Antibody Fv against a phage head-to-tail stopper protein: what each mutation does at the interface

The target is a head-to-tail stopper from an unclassified Gustavvirus, and the sequence here may be only one domain of it. Proteins of this family sit at the junction between the head and tail of a tailed phage.

Target: MNHRLGSLPTIGLNNTAPGLHEHGLAKLEIGYPCQCGETVRVSVIQPTDVWTDATAVSYHVSDLGRRAREAWGAHVRGEL

The site is built mainly from a helical stretch, R69 to R77, and the chain end that follows it, G78, E79 and L80. Y32 and E38 come in from strands, C36 from a loop, and the first few residues of the chain lie close by. It is a strongly charged surface: R69 and R77 are basic, E38, E70 and E79 are acidic, and W72 and V76 add greasy patches between them.

The binder is an antibody Fv. I write H: for heavy-chain residues and L: for light-chain residues, numbered straight along each chain as shown; residues without a prefix belong to the target.

Starting binder, VH then VL: VH: EVQLVESGGGLVQPGGSLRLSCAASGFTISSYTIHWVRQAPGKGLEWVGWIRVKDGKTDYADSVKGRFTISADTSKNTAYLQMNSLRAEDTAVYYCARREFDESYWGQGTLVTVSS VL: DIQMTQSPSSLSASVGDRVTITCRASQDIFELLAWYQQKPGKAPKLLIYSADSLKSGVPSRFSGSGSGTDFTLTISSLQPEDFATYYCQQEHSRPLTFGQGTKVEIK

In silico complex, binder last:
């Protein structure tokens, strides 16, 4: 089952990284725990106004799903 | 130019041991994961395991777990496959590979024959 | 372990033919699947990653499709250099299992 925004063990918006808040940007982080003891983390940096638009939220959920699966594959291959 | 070259294959008796080398050039292995994949004569590909060289984490297929050990020596830019308690079914060409999201580099392979 | 079953095990085709090879996973692997080409005496060569993404330098006559459990590699117009064995590999779970291979031979 794909993880979706709001259904994940850890979800956060983080705009405290250098330059994010000043440029109207936010970082969404999602953590996917593995039975190997590691956590696969996925981040997306987007304009902050994108997260409040209903269309933009739908787009981010789809994009995060694919990004999460790509990160998971990288973890399985030993890259992450 | 990225290159991987396997060596150390040969004839060995059942129960014996052999160490394969995977010499890398054109890149520094400490930043990458090296896979071992084998192919029995006339058969398909079988993933053996990998090493994430940066921190030494490894994983193995169940068929070799406990008998094979993957390691790396960053000063020699080389990964190794230590094979112990060899069986006839371990007879194969052994490849090492670097696999990225959108790219894959393989060596030419080295033949290991396990026979009485 | 995730089993990958390729079909057919072998096929004969002529230059110019459209060739379709399938790969079925024993459980949902999303799009975490790669396709490889291997010629006799050579190492495998990556063709397709993420089920449908063509690796740089691979001819556009190769394409991949599918997600979940059912995947297809298509060669739209077979060329003499395409006679080889093709493998799928899942990258969803370790061990990173391959299909048994599909040998494409000249008719």
């Amino acid at each position: 089952m794909n993880h979706r925004l709001g259904s994940l063990p850890t979800i956060g918006l983080n705009n405290t990284a250098p330059g994010l808040h000043e440029h109207g940007l936010a970082k969404l982080e999602i953590g996917y725990p593995c039975q190997c003891g590691e956590t696969v983390r996925v981040s997306v940096i987007q304009p902050t106004d994108v997260w409040t638009d209903a269309t933009a939220v739908s787009y981010h959920v789809s994009d995060l799903g694919r990004r999460a699966r790509e990160a998971w594959g990288a973890h399985v291959r030993g890259e992450l | 130019e990225v290159q991987l070259v396997e060596s150390g294959g040969g004839l060995v008796q059942p129960g014996g041991s052999l160490r394969l080398s995977c010499a890398a050039s054109g890149f520094t292995i400490s930043s990458y994961t090296i896979h071992w994949v084998r192919q029995a004569p006339g058969k398909g590909l079988e993933w053996v395991g990998w090493i994430r060289v940066k921190d030494g984490k490894t994983d193995y297929a169940d068929s070799v777990k406990g008998r094979f050990t993957i390691s790396a020596d960053t000063s020699k830019n080389t990964a190794y496959l230590q094979m112990n308690s060899l069986r006839a079914e371990d007879t194969a060409v052994y490849y090492c590979a670097r696999r990225e999201f959108d790219e894959s580099y393989w060596g030419q392979g080295t033949l290991v024959t396990v026979s009485s | 372990d995730i089993q990958m079953t390729q079909s057919p095990s072998s096929l004969s085709a002529s230059v110019g033919d459209r060739v379709t090879i399938t790969c079925r996973a024993s459980q949902d692997i999303f799009e975490l699947l790669a396709w490889y080409q291997q010629k006799p005496g050579k190492a495998p060569k990556l063709l397709i990653y993420s089920a449908d993404s063509l690796k740089s330098g691979v001819p556009s006559r190769f394409s991949g499709s599918g997600s979940g459990t059912d995947f297809t590699l298509t060669i739209s117009s077979l060329q003499p250099e395409d006679f080889a064995t093709y493998y799928c590999q899942q990258e969803h779970s370790r061990p990173l299992t391959f299909g048994q291979g599909t040998k494409v031979e000249i008719k």

In this starting model the heavy chain covers the chain end and E38, while the light chain covers the helix around R69, W72 and R77. Everything below, structures and outcomes alike, comes from computation and not from measurement, so treat the effects as plausible but untested. Each round is compared with the incumbent, meaning the best design up to that point.

1. L:E91Y, in CDR-L3. This mutation underperforms the incumbent in silico, so the starting design stays. In the incumbent, L:E91 forms a salt bridge with R77 and lies against its side chain. The model gives no trustworthy placement for the tyrosine, so its new contacts can't be read. The likely reason for the drop is charge: tyrosine has no negative charge to pair with the arginine.

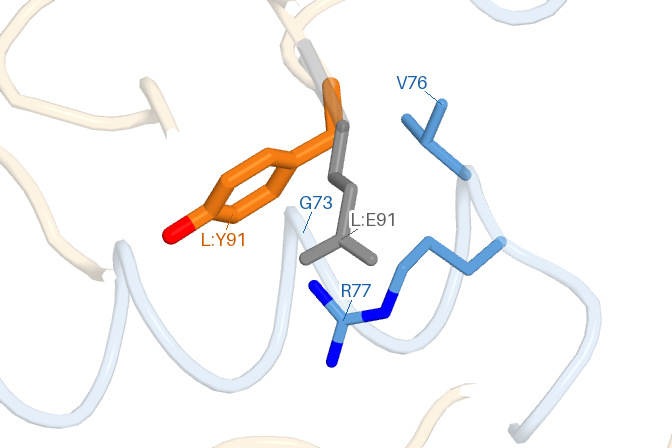
Close-up of L:E91Y near G73, V76 and R77, with the old side chain in gray, the new one in orange and the target's residues in blue. The close-ups each come from a single predicted structure, whose polar contacts are dashed; a bond that most other predictions lack is treated as absent in the text.

2. L:E31L, in CDR-L1. The variant ranks lower than the incumbent, which is kept. L:E31 does for R69 what L:E91 does for R77: it makes a salt bridge and rests against the side chain. The leucine's position isn't modelled with confidence. Leucine is similar in bulk but uncharged, so the probable cost is the lost charge pairing with R69.

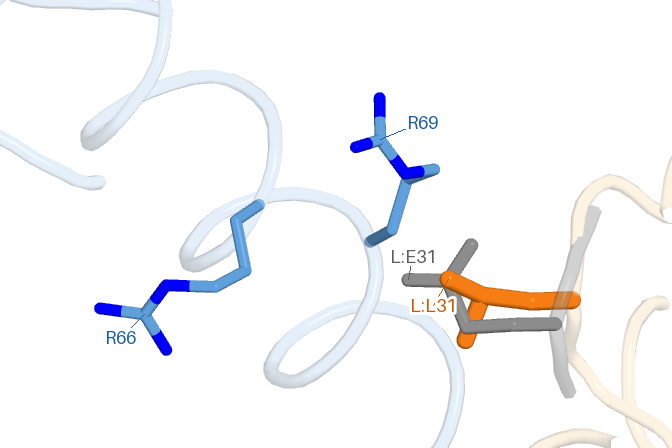
Close-up of L:E31L with target residues R66 and R69.

3. L:F30S, also in CDR-L1. It is predicted to diminish binding, and the incumbent doesn't change. L:F30 lies against R69, next door to the salt bridge made by L:E31. Once again there is no reliable pose for the new side chain. Serine is small and polar, so it probably can't replace the broad aromatic surface that phenylalanine offers the arginine.

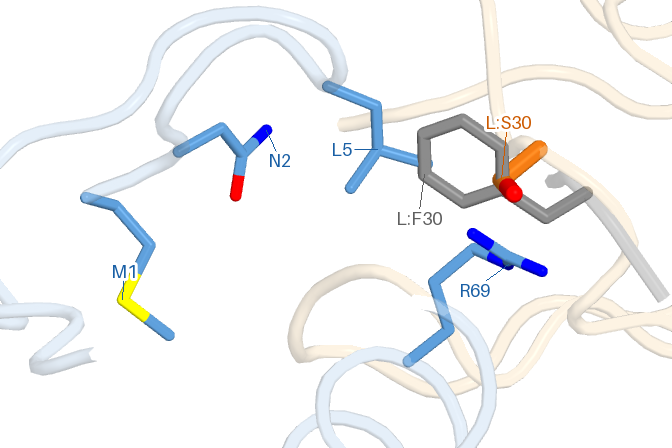
Close-up of L:F30S with target residues M1, N2, L5 and R69.

4. H:K57N, in CDR-H2. This one is predicted to be deleterious, and the starting design remains the incumbent. H:K57 pairs with E38 through a salt bridge and also packs along it. The asparagine can't be placed confidently. It is shorter than lysine and neutral, which presumably leaves E38 without that positive partner.

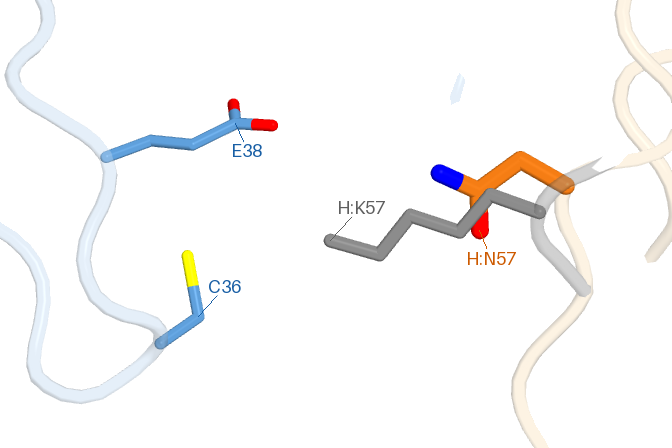
Close-up of H:K57N with target residues C36 and E38.

5. H:K54R + L:H92Y, one mutation in CDR-H2 and one in CDR-L3. The pair outperforms the incumbent in silico and is carried forward as the new one. H:K54 has no lasting contact with the target beforehand; H:R54 comes near G78, E79 and L80, though only marginally. L:H92 holds W72 through a hydrogen bond from its own backbone. L:Y92 keeps that bond and adds side-chain packing on W72, a reasonable match of one aromatic ring with another. L:L32, which isn't mutated, also settles against R69. The two mutations are never tested apart, so the gain can't be assigned to either.

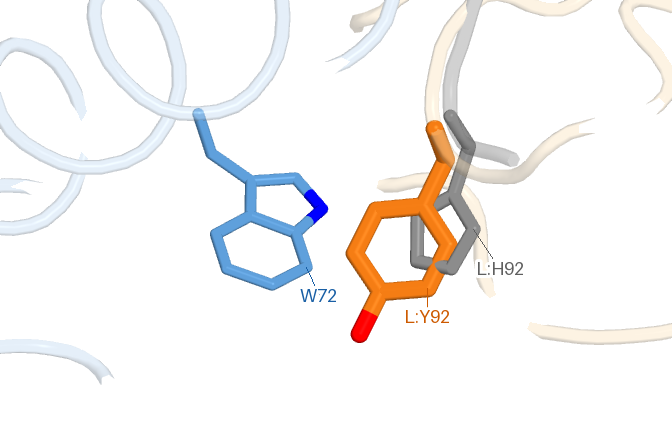
Close-up of L:H92Y with target residue W72.

6. L:F30W, back in CDR-L1. The mutation is predicted to boost binding, and the design carrying it becomes the incumbent. L:F30 touches only R69, whereas L:W30 reaches Y32, R69 and W72. The larger aromatic surface probably accounts for the wider contact, and it fits with serine doing badly here in round 3. There is a price: H:K57 no longer packs on E38, and L:L32 loses its contact with R69. The prediction still comes out in favor of tryptophan.

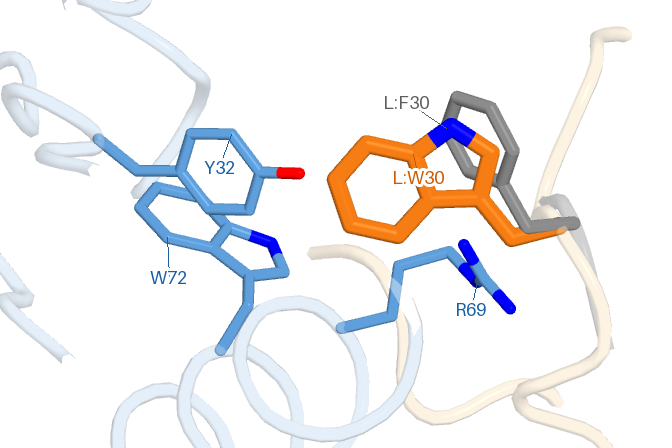
Close-up of L:F30W with target residues Y32, R69 and W72, the old binder laid onto the new pose.

7. H:R52Y, in CDR-H2. It ranks far lower than the incumbent, which stays in place. In the incumbent, the H:R52 side chain hydrogen-bonds to the backbone of L80, at the very end of the target chain; in the starting model it also forms a salt bridge with E38. No dependable pose exists for the tyrosine. Tyrosine can still hydrogen-bond, but it lacks arginine's positive charge, and that is a likely handicap beside E38.

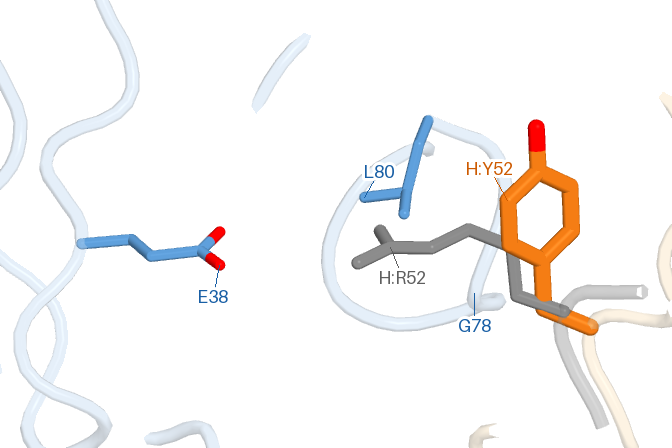
Close-up of H:R52Y with target residues E38, G78 and L80.

8. L:L96F, in CDR-L3. The predicted effect is strongly deleterious, so the incumbent is retained. L:L96 makes only light contact with V76, and the phenylalanine has no confident placement. Both side chains are greasy, so polarity isn't the issue. My guess is size: there may be little room here for a bulky ring.

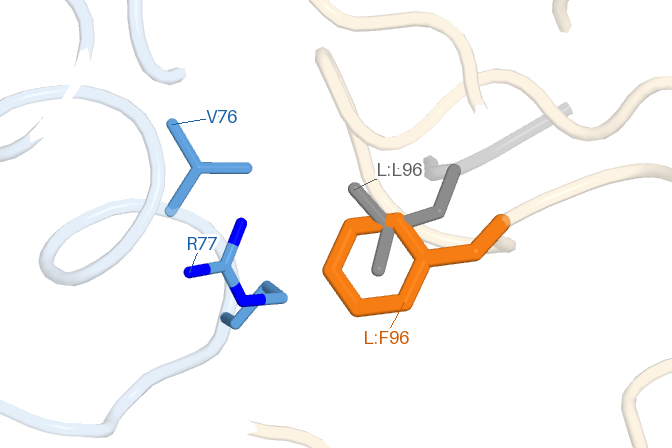
Close-up of L:L96F with target residues V76 and R77.

9. H:T33E, in CDR-H1. Here the variant falls far below the incumbent in the predicted ranking and isn't kept. H:T33 is a small residue that sits against G78 and hydrogen-bonds to its backbone. The model doesn't settle on a pose for the glutamate. A longer, negatively charged side chain is probably a poor swap at a close contact with glycine, especially with the acidic E79 next in the chain.

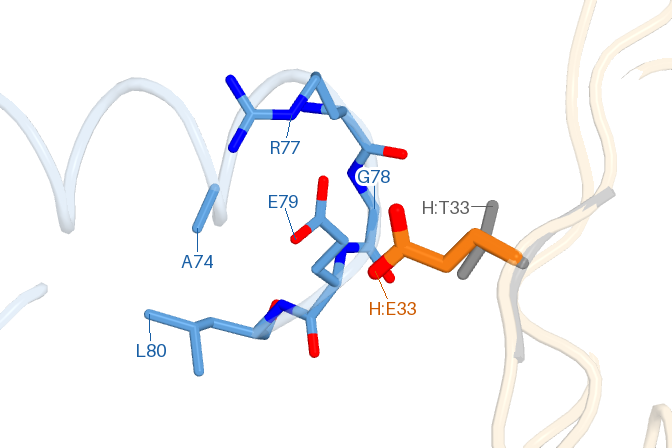
Close-up of H:T33E with target residues A74, R77, G78, E79 and L80, the variant laid onto the earlier design's pose.

10. L:P95Q, in CDR-L3. This mutation greatly underperforms in silico, and the incumbent carries on unchanged. The contacts don't explain it: L:P95 has no lasting contact with the target, and the glutamine isn't confidently placed. An effect on the loop itself is possible, since proline is unusually rigid, but nothing in the model shows that directly.

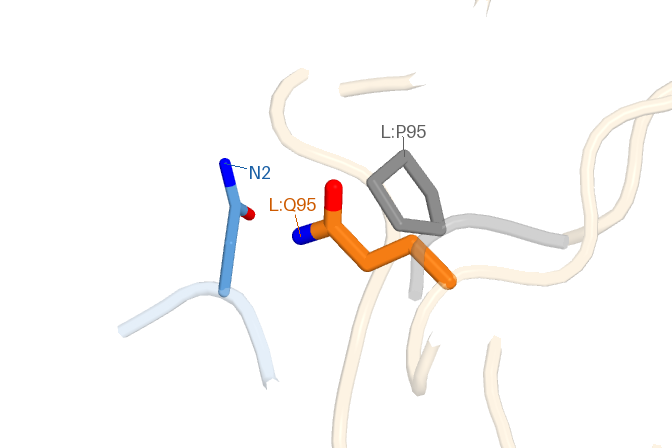
Close-up of L:P95Q with target residue N2, the variant laid onto the earlier design's pose.

11. H:F101K, in CDR-H3. The lysine version ranks higher than the incumbent and takes its place. H:F101 packs on E70, an uneven match of a greasy ring and an acidic side chain. H:K101 makes a salt bridge with E70 instead, and opposite charges are the natural explanation for the gain. Its neighbor H:E100 also comes to pack on E79, despite both being acidic.

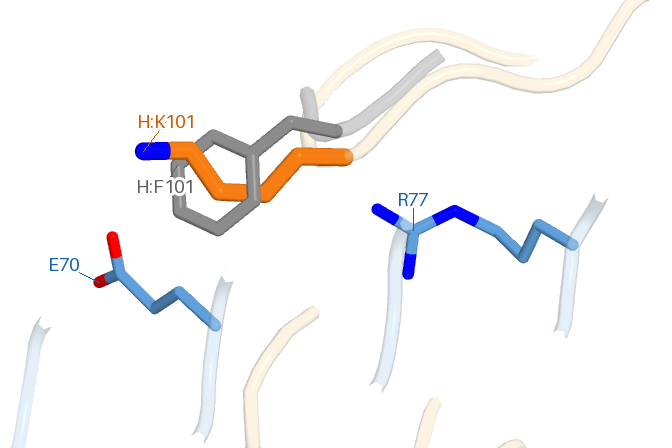
Close-up of H:F101K with target residues E70 and R77.

12. L:L96R, the second mutation tried at this CDR-L3 position. It is predicted to be deleterious, and the incumbent holds. L:R96 actually packs more firmly on V76 than the leucine does. Elsewhere, though, H:W50 loses both its hydrogen bond to the backbone of V76 and its packing on R77. Arginine, like the phenylalanine of round 8, is larger than leucine, so crowding is an explanation that suits both results. A local gain on V76 doesn't seem to pay for the disturbance next to it.

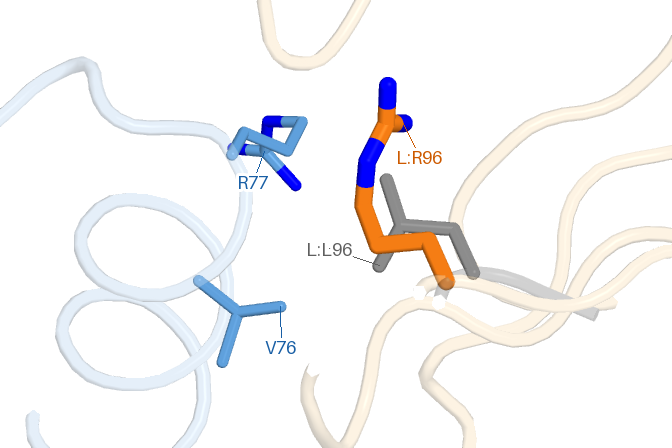
Close-up of L:L96R with target residues V76 and R77.

13. L:R94T, in CDR-L3. The mutation strongly outperforms the incumbent in silico and becomes the new one. L:R94 is hardly idle: it packs on H3, hydrogen-bonds to it, and also bonds to the backbone of H75 and V76. L:T94 gives up H75 and V76 and concentrates on H3, with a backbone-to-backbone hydrogen bond, a second bond from its side chain to the H3 backbone, and packing. Around it, H:W50 now packs on H3 and H:R52 on L80, while H:D55 ends up near E38, a pairing of like charges that shouldn't help. The smaller threonine probably lets the binder sit closer to H3, though that is an inference from the contacts.

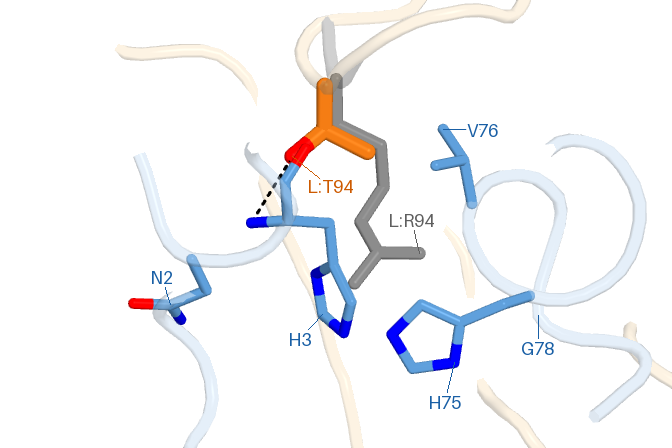
Close-up of L:R94T with target residues N2, H3, H75, V76 and G78.

14. L:W30F + L:L32Y, both in CDR-L1. Together they rank lower than the incumbent, which stays. L:W30 touches L5, Y32, R69 and W72, and L:F30 keeps no steady contact with any of them. L:L32 packs on G73; L:Y32 packs on both W72 and G73 and hydrogen-bonds to the backbone of R69. Meanwhile L:E31 stops packing on R69. Losing the broad tryptophan surface may well matter, but with two mutations at once this round can't say which one does the damage.

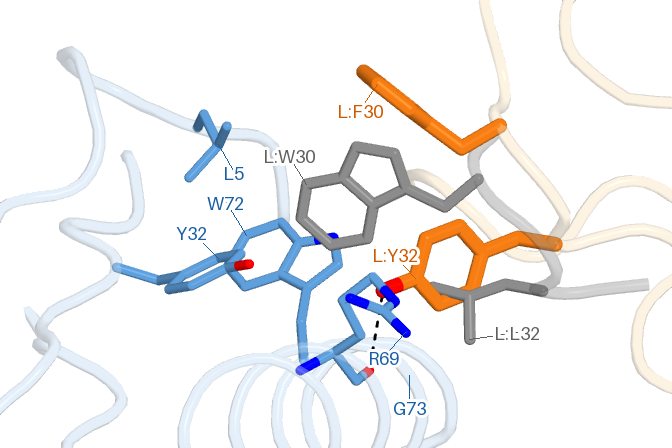
Close-up of L:L32Y and L:W30F with target residues L5, Y32, R69, W72 and G73.

15. L:L32Y, now without the change at position 30. It is predicted to diminish binding by a wide margin, so the incumbent is kept. L:Y32 looks busy: it hydrogen-bonds to the backbone of R69 and E70 and packs on R69 and G73, where L:L32 packs only on G73. Against that, L:E31 again loses its packing on R69. So tyrosine is harmful on its own in this design, and even more so than in the pair. It may crowd L:W30, but the contacts don't establish that.

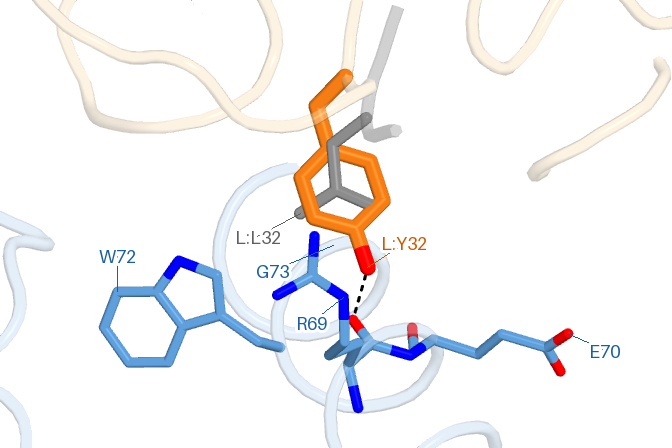
Close-up of L:L32Y with target residues R69, E70, W72 and G73.

The overall best is therefore the incumbent from round 13. It carries H:K54R, H:F101K, L:F30W, L:H92Y and L:R94T, and is predicted to rank far above the starting design.

Final binder, VH then VL: VH: EVQLVESGGGLVQPGGSLRLSCAASGFTISSYTIHWVRQAPGKGLEWVGWIRVRDGKTDYADSVKGRFTISADTSKNTAYLQMNSLRAEDTAVYYCARREKDESYWGQGTLVTVSS VL: DIQMTQSPSSLSASVGDRVTITCRASQDIWELLAWYQQKPGKAPKLLIYSADSLKSGVPSRFSGSGSGTDFTLTISSLQPEDFATYYCQQEYSTPLTFGQGTKVEIK

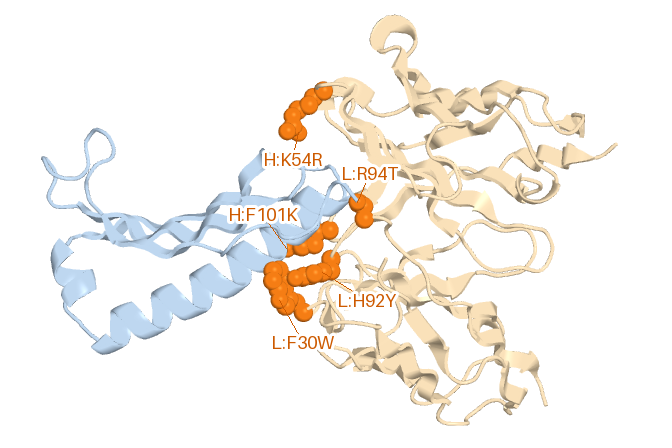
The whole final complex, with the target in pale blue, the binder in pale orange and the side chains that differ from the start as orange spheres.

So what does this target want from a binder? First, the predictions favor matching its charges. R69 and R77 each call for an acidic partner, filled by L:E31 and L:E91, and the neutral replacements tried there rank lower. E38 and E70 call for basic ones: H:R52 and H:K57 for E38, H:K101 for E70.

Second, they favor a broad aromatic side chain at L:30, over Y32, R69 and W72. Tryptophan beats phenylalanine when changed alone, and serine does worse than phenylalanine. An aromatic at L:92 over W72 looks sensible too, but it was only tested together with H:K54R, so neither has proven its own worth.

Third, small or modest side chains appear to suit the tight spots. Threonine is favored at H:33 against G78 and at L:94 against H3, and leucine at L:96 beside V76, where both larger residues lose. Leucine is also favored at L:32, and proline at L:95, though the contacts don't fully say why.

What to avoid, on these predictions, is removing a charge that has a partner, putting an acid against G78, or adding bulk at L:96. Be wary, too, of counting contacts: L:L32Y and L:L96R both gain some locally and still rank lower.